Antibody Fv mutants against a Paenibacillus protein

A leucine on one strand of the target, a dinitrogenase iron-molybdenum cofactor biosynthesis domain-containing protein from Paenibacillus, lies beneath a cluster of hydrophobic side chains from the starting antibody Fv. Every structure and change in binding described here is computed rather than measured.

Target: MPNRIAIGSSDGQWIDQHFGSCEQFVVYDVSAAGDWTLVEVRTTGSEGFTGRHSQEQLNQIIALISDCSTVLVSRLGMGASEELKERGIAFSTDYISLKHAQEKLVTV

Starting Fv: VH: QVQLVQSGAEVKKPGSSVKVSCKASGGSLKSATFHWVRQAPGQGLEYLGYIVYLFGVPNYNEKFKGRVTITADKSTSTAYMELSSLRSEDTAVYYCARWETSILGGDKDYWGQGTMVTVSS VL: DVVMTQSPLSLPVTLGQPASISCRSSQSLLMNGRINSLYWFQQRPGQSPRRLIYKGSNRDSGVPDRFSGSGSGTDFTLKISRVEAEDVGVYYCMQMFQYPYTFGQGTKLEIK

Backbone model:
């Protein structure tokens, strides 16, 4: 059974996005053997507005990655963490490269 | 509005190769994943593989590994599927498709018009 | 590979009557215990396929509400509450749970 992971990344190399203002997620499936397969890039459409995000926008971002078991972002607010926990979606807040994250997440 | 326009029909001999193009227009390709699906005459749909356009990273159905190459050309907004070592069984309509996943609860898919590839001896 | 099995393969229906198409997968398609990675496509005669239902039960934009998807895990159903002439075609289920992605054999819907 694949483990689907959403990664907030502006360039596909670094986990550099704050969850609430994330512009794109790079999505991988991770096998039991620890193999990472790029599935797709998902954009959030959060361009053009600066400042605080509404609950509606937050819900849309969470829905966009609701098939994922895990979300990797650089920062994550309290409201987002509560919503992800309620949905059983694990998360990590580290500013690291995707390569480094892949090495750390070898375990199933 | 997103449109996918495929190259025209081809007649090929066994053992040769075919390269089908899929040109995208209208809308952003940042989140595009191009899927390739074929349909033999009178038969169902068969999945070939995909390419994540932004990164140019393909994935192939193992059934076709070694014969299928999927690529993208960002300068022309075009995805390609090449099938080598053609056999009569490869006679089919080949489709490219894109589904949008960036917007919940209103997404839709986009399909090319299909490219008939006929392999005859 | 995940095997997708549709029934019936041929479905003659009287205009205005309901239709029901079954799709069964060789393993559960329930991702993260909550999202069914199951899709329904329609292919009208002479046309490219068109997605009707995504993630088990969600209708695509522009799809009439007489189409509904239901089911979970391994057993899924596409229902048309009132068949219209434009619904003639072949219907496919597809899983995107595990690569390679696979389709069912198709169900040909005809007006009798």
């Amino acid at each position: 059974m694949p483990n689907r992971i959403a990664i907030g990344s502006s360039d596909g190399q670094w986990i550099d996005q704050h969850f609430g203002s994330c512009e794109q997620f790079v999505v991988y499936d991770v096998s039991a053997a620890g193999d990472w397969t790029l599935v797709e890039v998902r954009t959030t459409g959060s361009e053009g507005f600066t400042g605080r995000h509404s609950q509606e926008q937050l819900n849309q971002i969470i829905a966009l990655i609701s098939d994922c078991s895990t979300v990797l972002v650089s920062r994550l607010g309290m409201g987002a963490s509560e919503e992800l926990k309620e949905r059983g979606i694990a998360f990590s807040t580290d500013y690291i490269s995707l390569k480094h994250a892949q090495e750390k997440l070898v375990t199933v | 509005q997103v449109q996918l326009v495929q190259s025209g029909a081809e007649v090929k001999k066994p053992g040769s190769s075919v390269k089908v193009s899929c040109k995208a227009s209208g809308g952003s390709l940042k989140s595009a994943t191009f899927h390739w699906v074929r349909q033999a005459p009178g038969q169902g749909l068969e999945y070939l593989g995909y390419i994540v356009y932004l990164f140019g990273v393909p994935n192939y159905n193992e059934k076709f590994k070694g014969r299928v190459t999927i690529t993208a050309d960002k300068s022309t907004s075009t995805a390609y599927m090449e099938l080598s070592s053609l056999r009569s069984e490869d006679t089919a309509v080949y489709y490219c498709a894109r589904w949008e996943t960036s917007i919940l609860g209103g997404d839709k898919d986009y399909w090319g018009q299909g490219t008939m590839v006929t392999v005859s001896s | 590979d995940v095997v997708m099995t549709q029934s019936p393969l041929s479905l003659p229906v009287t205009l205005g009557q309901p239709a029901s198409i079954s799709c069964r997968s060789s393993q559960s398609l329930l991702m993260n215990g909550r999202i069914n990675s199951l899709y329904w496509f329609q292919q009208r005669p002479g046309q490219s396929p068109r997605r009707l239902i995504y993630k088990g039960s969600n209708r695509d934009s522009g799809v009439p509400d007489r189409f509904s998807g239901s089911g979970s895990g391994t057993d899924f159903t596409l229902k048309i509450s009132r068949v219209e002439a434009e619904d003639v075609g072949v219907y496919y289920c597809m899983q995107m749970f595990q690569y390679p992605y696979t389709f069912g054999q198709g169900t040909k819907l005809e007006i009798k």

HC and LC mark the binder's heavy and light chains, each numbered sequentially rather than by an antibody scheme. Initially, CDR-H2 covers the strand around target L38, while CDR-L1 meets the loop from target S66 to S69. Each mutant is made from, and compared with, the best design so far, called the parent sequence.

HC Y53→F leaves predicted affinity about the same. Neither ring has a lasting contact with the target, so the hydroxyl appears dispensable. The parent sequence stands.

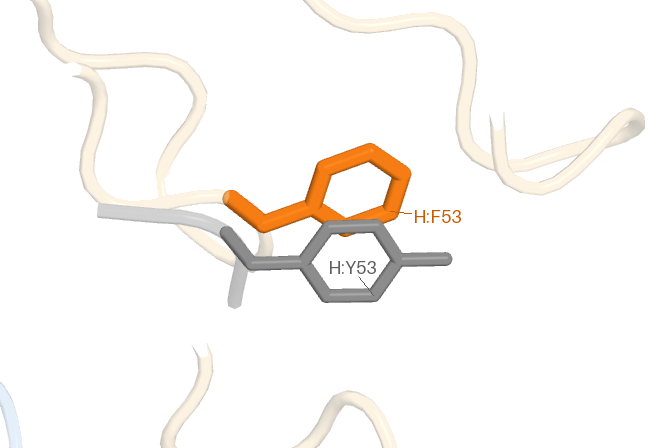
HC Y53→F, old side chain gray and new orange, with no target residue (blue in close-ups) near enough to draw. Here and below, any dashes link polar atoms that lie close in one sampled model; only those that persist from model to model count as bonds in the text.

The pair HC V57→T and LC R34→G is predicted to be tolerated, without gain. Threonine, similar in shape to valine, still rests against target L38. Glycine gives up arginine's hydrogen bonds to the backbone of target S66 and R87, while LC N32 gains contact with target D67. The pair is not kept.

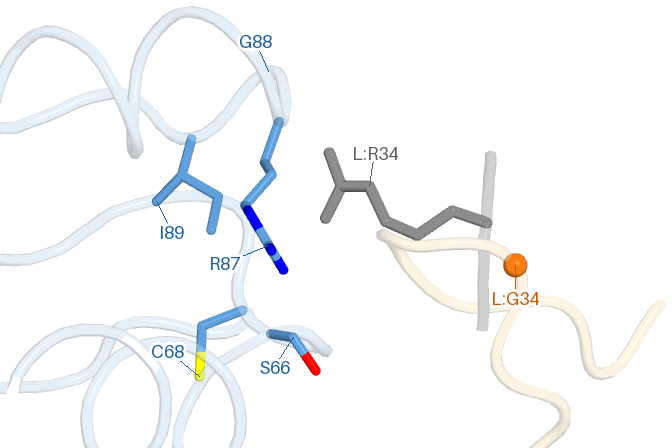
LC R34→G beside target S66, R87 and I89.

With HC K30→G and LC I35→R, the Fv is predicted to bind far more weakly. In the parent sequence, the lysine touches target Q24 and T43, and the isoleucine touches target S66 and D67. The mutant cannot be placed reliably on the target. Lost packing at either site could be responsible, and both edits are dropped.

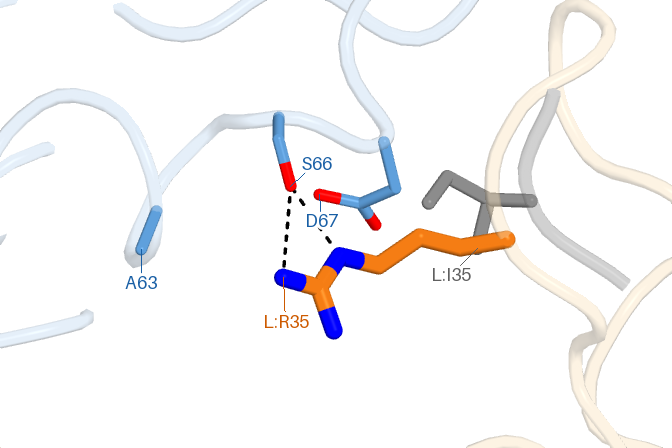
LC I35→R near target A63, S66 and D67.

Combining HC V52→L with LC R34→S makes predicted affinity much lower. The valine originally sits against target L38 and E40, and the arginine reaches target S66, R87 and I89. No dependable model of the new complex emerges. Leucine may crowd the strand, but the effects cannot be separated, and the parent sequence is retained.

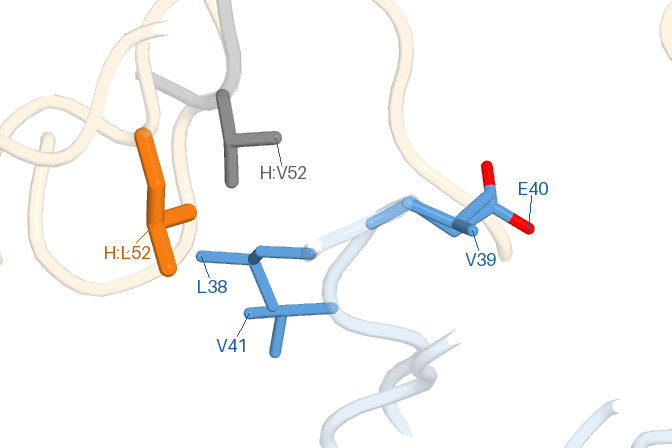
HC V52→L against target L38 through V41.

LC R34→G alone is predicted to bind more tightly. The arginine's contacts disappear, but LC N32 now meets target D67 and HC F55 reaches target D11. Removing a long side chain may let the Fv settle more favorably, and the comparison suggests that HC V57→T offset this benefit earlier. This mutant becomes the parent sequence.

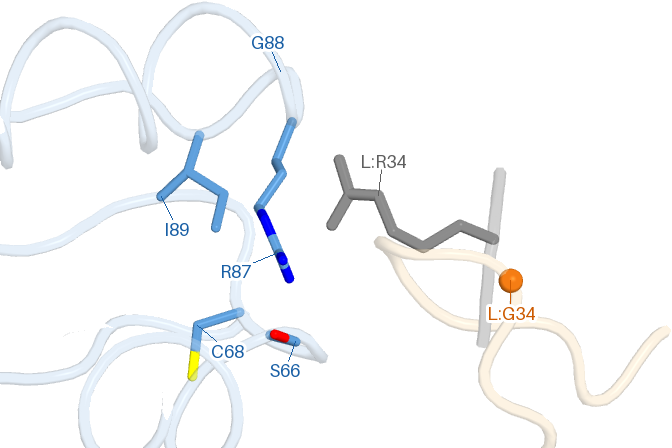
LC R34→G with target S66, C68, R87, G88 and I89.

HC L104→D has little effect on predicted binding. Leucine lies against target G45, which aspartate only grazes. Acceptance of a charge suggests an exposed position at the rim. The edit is not adopted.

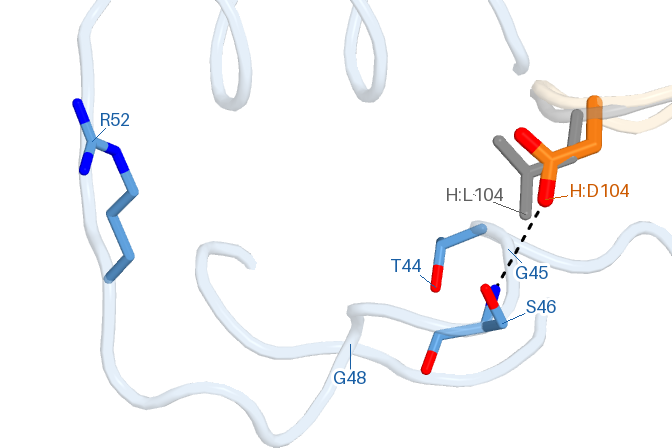
HC L104→D near target T44, G45 and S46.

For HC L54→I with HC I103→L, predicted affinity is essentially unchanged. Contact with target V41 fades at HC position 54 and appears at HC S31. HC L103 loses the isoleucine's main-chain hydrogen bond to target T43 and its packing against target T44, Q60, I61 and L64. The contacts do not explain why this costs so little. Neither edit is kept.

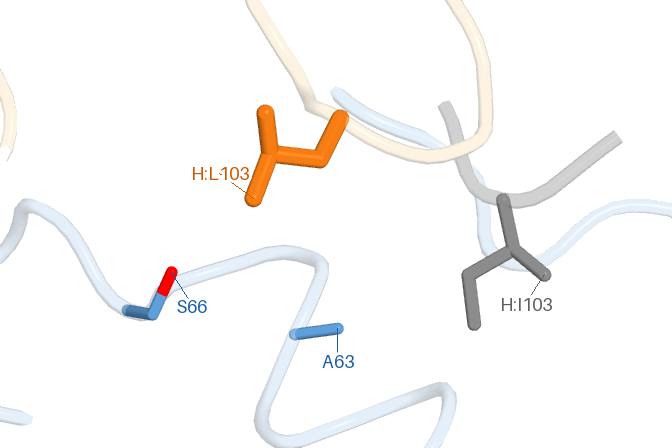
HC I103→L near target A63 and S66, with the old binder laid onto the new pose.

HC V52→Y together with LC Y101→I is predicted to be severely damaging. Beforehand, the valine contacts target L38 and the light-chain tyrosine only brushes target V39; afterward, the binding mode is uncertain. Both mutants that enlarge HC V52 fare badly, suggesting limited room, although each carries another edit. The parent sequence stays.

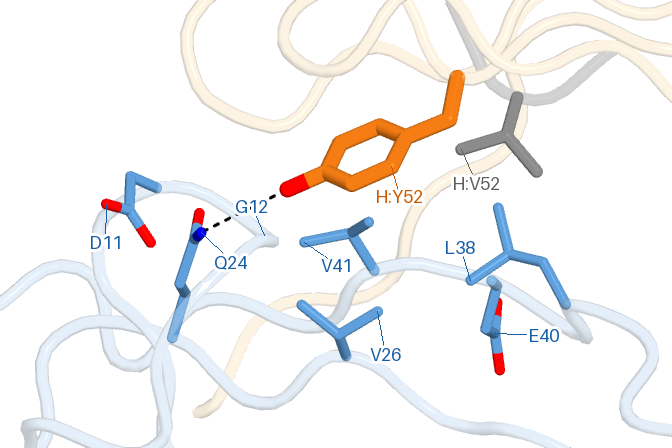
HC V52→Y among target V26, L38, E40 and V41.

The mutant carrying HC F55→V and HC N59→Y is predicted to bind more weakly. Phenylalanine spans target D11, G12, V26, L38 and V41, whereas valine reaches only L38. The new tyrosine loses asparagine's marginal contact with target T37, and HC L54 leaves target V41. HC S31 picks up that valine and LC Y99 hydrogen-bonds to target D29, but these gains apparently fall short. Loss of the broad aromatic surface is a plausible cause, and the pair is discarded.

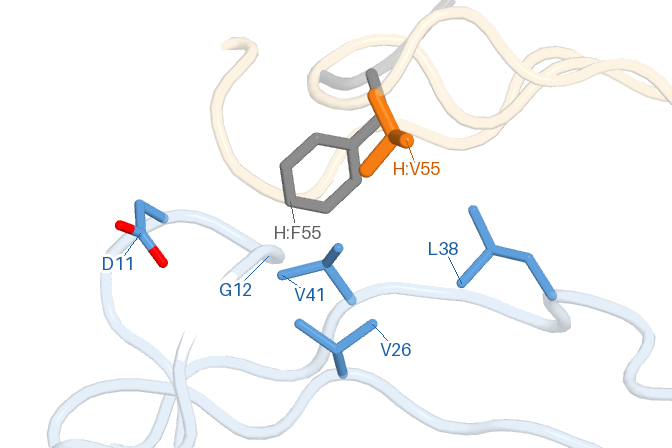
HC F55→V with target D11, G12, V26, L38 and V41.

After HC V57→W and LC N32→K, predicted affinity is far lower. Tryptophan keeps little of valine's contact with target L38. Lysine stays against the target loop but trades asparagine's hydrogen bonds to the backbone of target S66 and C68 for one to G88. The bond from HC T101 to target E40 also goes. Either larger side chain could disturb the fit, and neither is retained.

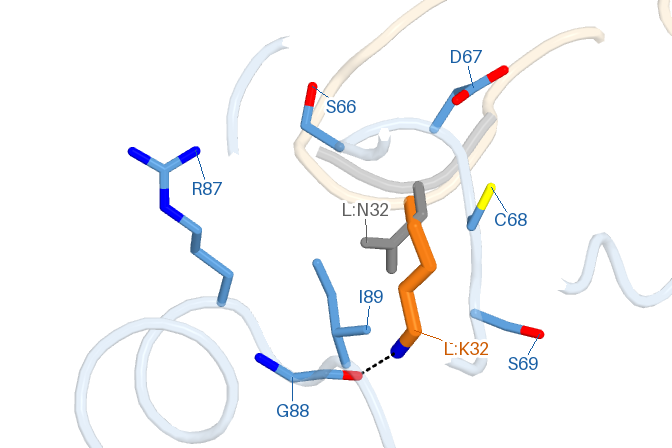
LC N32→K beside target S66 through S69 and G88.

Introducing HC G56→L and LC Y99→A is predicted to be advantageous. Neither position holds a steady contact with the target, before or after. Elsewhere, LC N32 gains a main-chain hydrogen bond with target D67, and a backbone hydrogen bond links LC M96 to target R4. The effect is probably indirect, perhaps through loop shape, and cannot be assigned to either edit. Both enter the parent sequence.

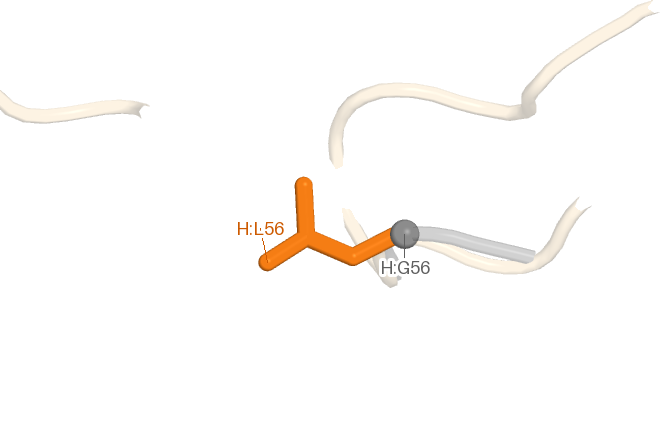
HC G56→L, with no target residue close enough to draw.

HC T101→Y plus HC I103→V is predicted to be neutral. Tyrosine loses threonine's hydrogen bond to target E40, keeps contact with target R42 and adds L64. The shorter valine still meets target T44, Q60 and L64, but lacks the I61 contact and T43 bond. HC V52 also leaves target E40. The added aromatic packing may balance these losses, and the parent sequence is unchanged.

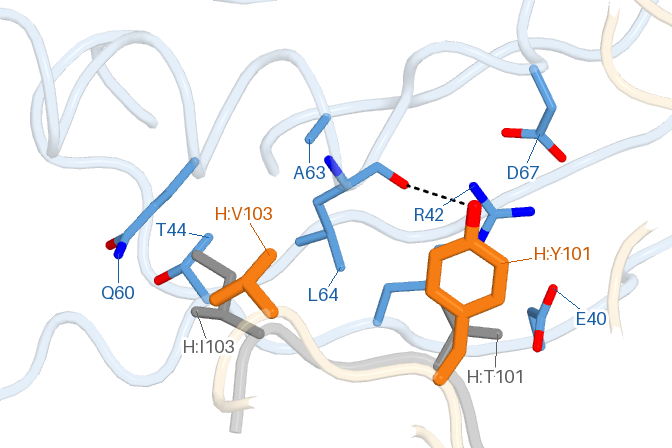
HC T101→Y and HC I103→V near target E40, R42, T44, Q60 and L64.

With HC W99→R and LC F97→V, predicted affinity is higher. Tryptophan has no stable target contact, whereas arginine forms a salt bridge with target E40, which loses its bond to HC T101. Valine touches target M1 instead of P2, and LC Q98 takes over the proline. A like-charge approach between LC K55 and target R42 also disappears. Better charge pairing is a likely explanation, though neither edit is tested alone. Both are carried forward.

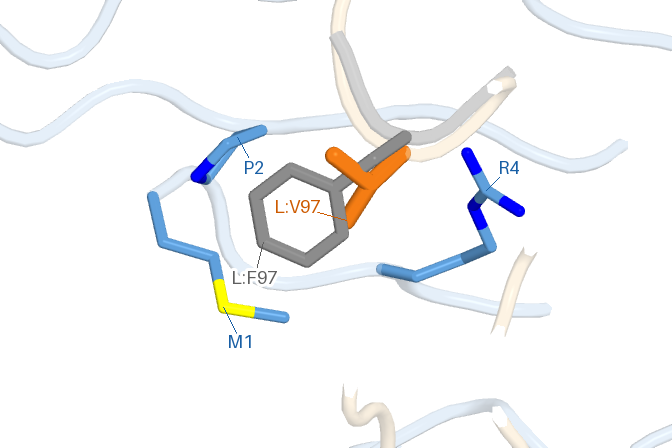
LC F97→V beside target M1, P2 and R4.

HC Y50→V is predicted to bind about as well as the parent sequence. Tyrosine's hydrogen bond to the backbone of target L38 and its contact with V39 are lost. HC N59 now bonds to that backbone and HC T33 meets target E40, which may compensate. The tyrosine stays.

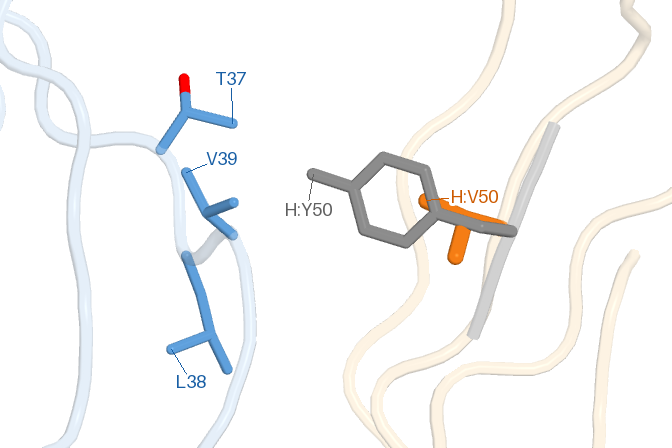
HC Y50→V near target T37, L38 and V39.

LC G33→T scarcely moves predicted affinity. Glycine only skims target S66, while threonine hydrogen-bonds to its backbone and also touches target R87 and I89. LC N32, however, exchanges its bonds to target S66 and R87 for one to G88, so contacts seem merely redistributed. The edit is set aside.

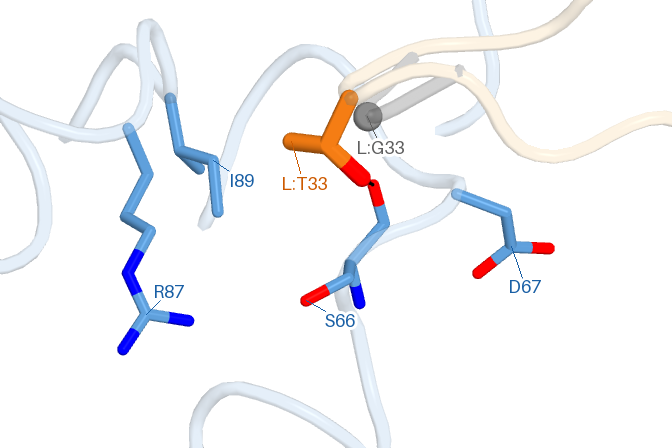
LC G33→T with target S66, D67, R87 and I89.

Together, LC L30→I and LC V97→S are predicted to be tolerated, with no advantage. Leucine and isoleucine alike hardly reach target M1, and serine replaces valine's M1 contact with glancing approaches to target P2, R4 and D29. This edge appears permissive. Neither edit is taken up.

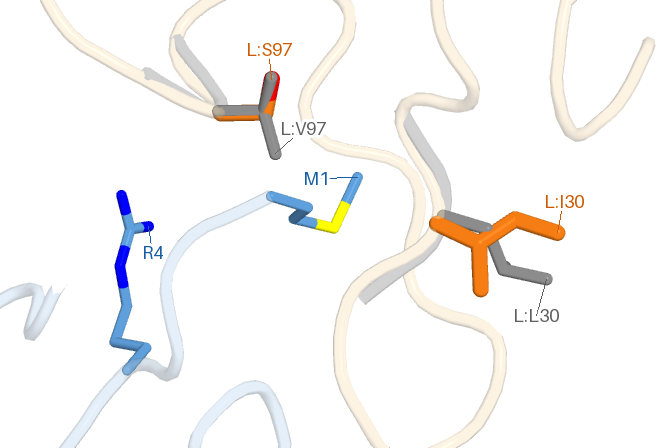
LC L30→I and LC V97→S near target M1 and R4.

LC N32→H leaves predicted binding much as it is. Histidine preserves hydrogen bonds to the backbone of target D67 and R87, loses those to S66 and C68, and adds one to G88, while HC F55 slips off target L38. The polar ring also lies against target G88 and I89, and seems an adequate substitute for the amide. The parent sequence keeps asparagine.

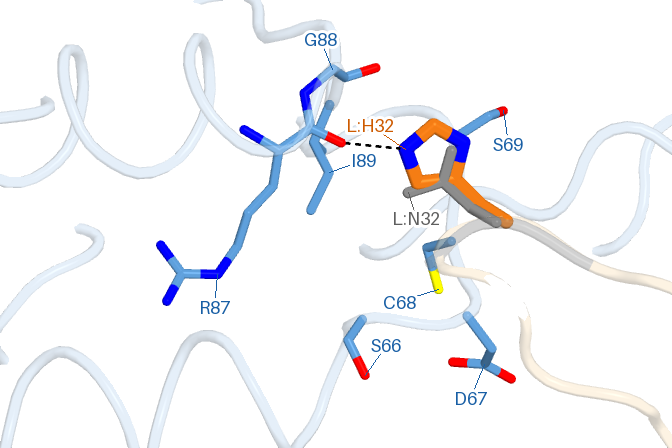
LC N32→H among target S66 through S69 and R87 through I89.

The best design overall carries HC G56→L, HC W99→R, LC R34→G, LC F97→V and LC Y99→A. It is predicted to bind far more tightly than the starting Fv, and its interface is modelled with confidence.

Final Fv: VH: QVQLVQSGAEVKKPGSSVKVSCKASGGSLKSATFHWVRQAPGQGLEYLGYIVYLFLVPNYNEKFKGRVTITADKSTSTAYMELSSLRSEDTAVYYCARRETSILGGDKDYWGQGTMVTVSS VL: DVVMTQSPLSLPVTLGQPASISCRSSQSLLMNGGINSLYWFQQRPGQSPRRLIYKGSNRDSGVPDRFSGSGSGTDFTLKISRVEAEDVGVYYCMQMVQAPYTFGQGTKLEIK

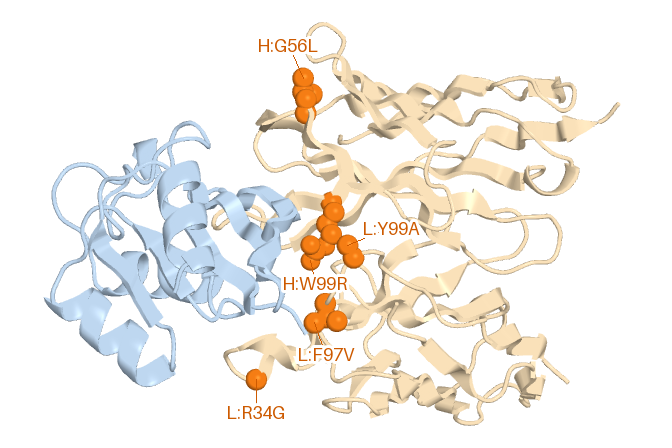
The final complex, with the target pale blue, the binder pale orange and side chains that differ from the start as orange spheres.

The predictions favor hydrophobic cover over target L38 and V41, with a broad aromatic at HC 55 and compact valines at HC 52 and HC 57, alongside a positive side chain at HC 99 to pair with target E40. At the loop from target S66 to S69, they favor a backbone hydrogen-bond partner at LC 32, either asparagine or histidine, and glycine over arginine at LC 34. Leucine at HC 56 and alanine at LC 99 are favored as a pair, without direct contact. HC Y50 and HC I103 line the interface but appear replaceable.

The changes to avoid are enlarging HC V52 or HC V57, shrinking HC F55, stripping the side chain from HC K30, and placing long cationic residues at LC 32 or LC 35. Each of these cautions is inferred from the predicted behavior of a double mutant, so the partner edit may share the cost.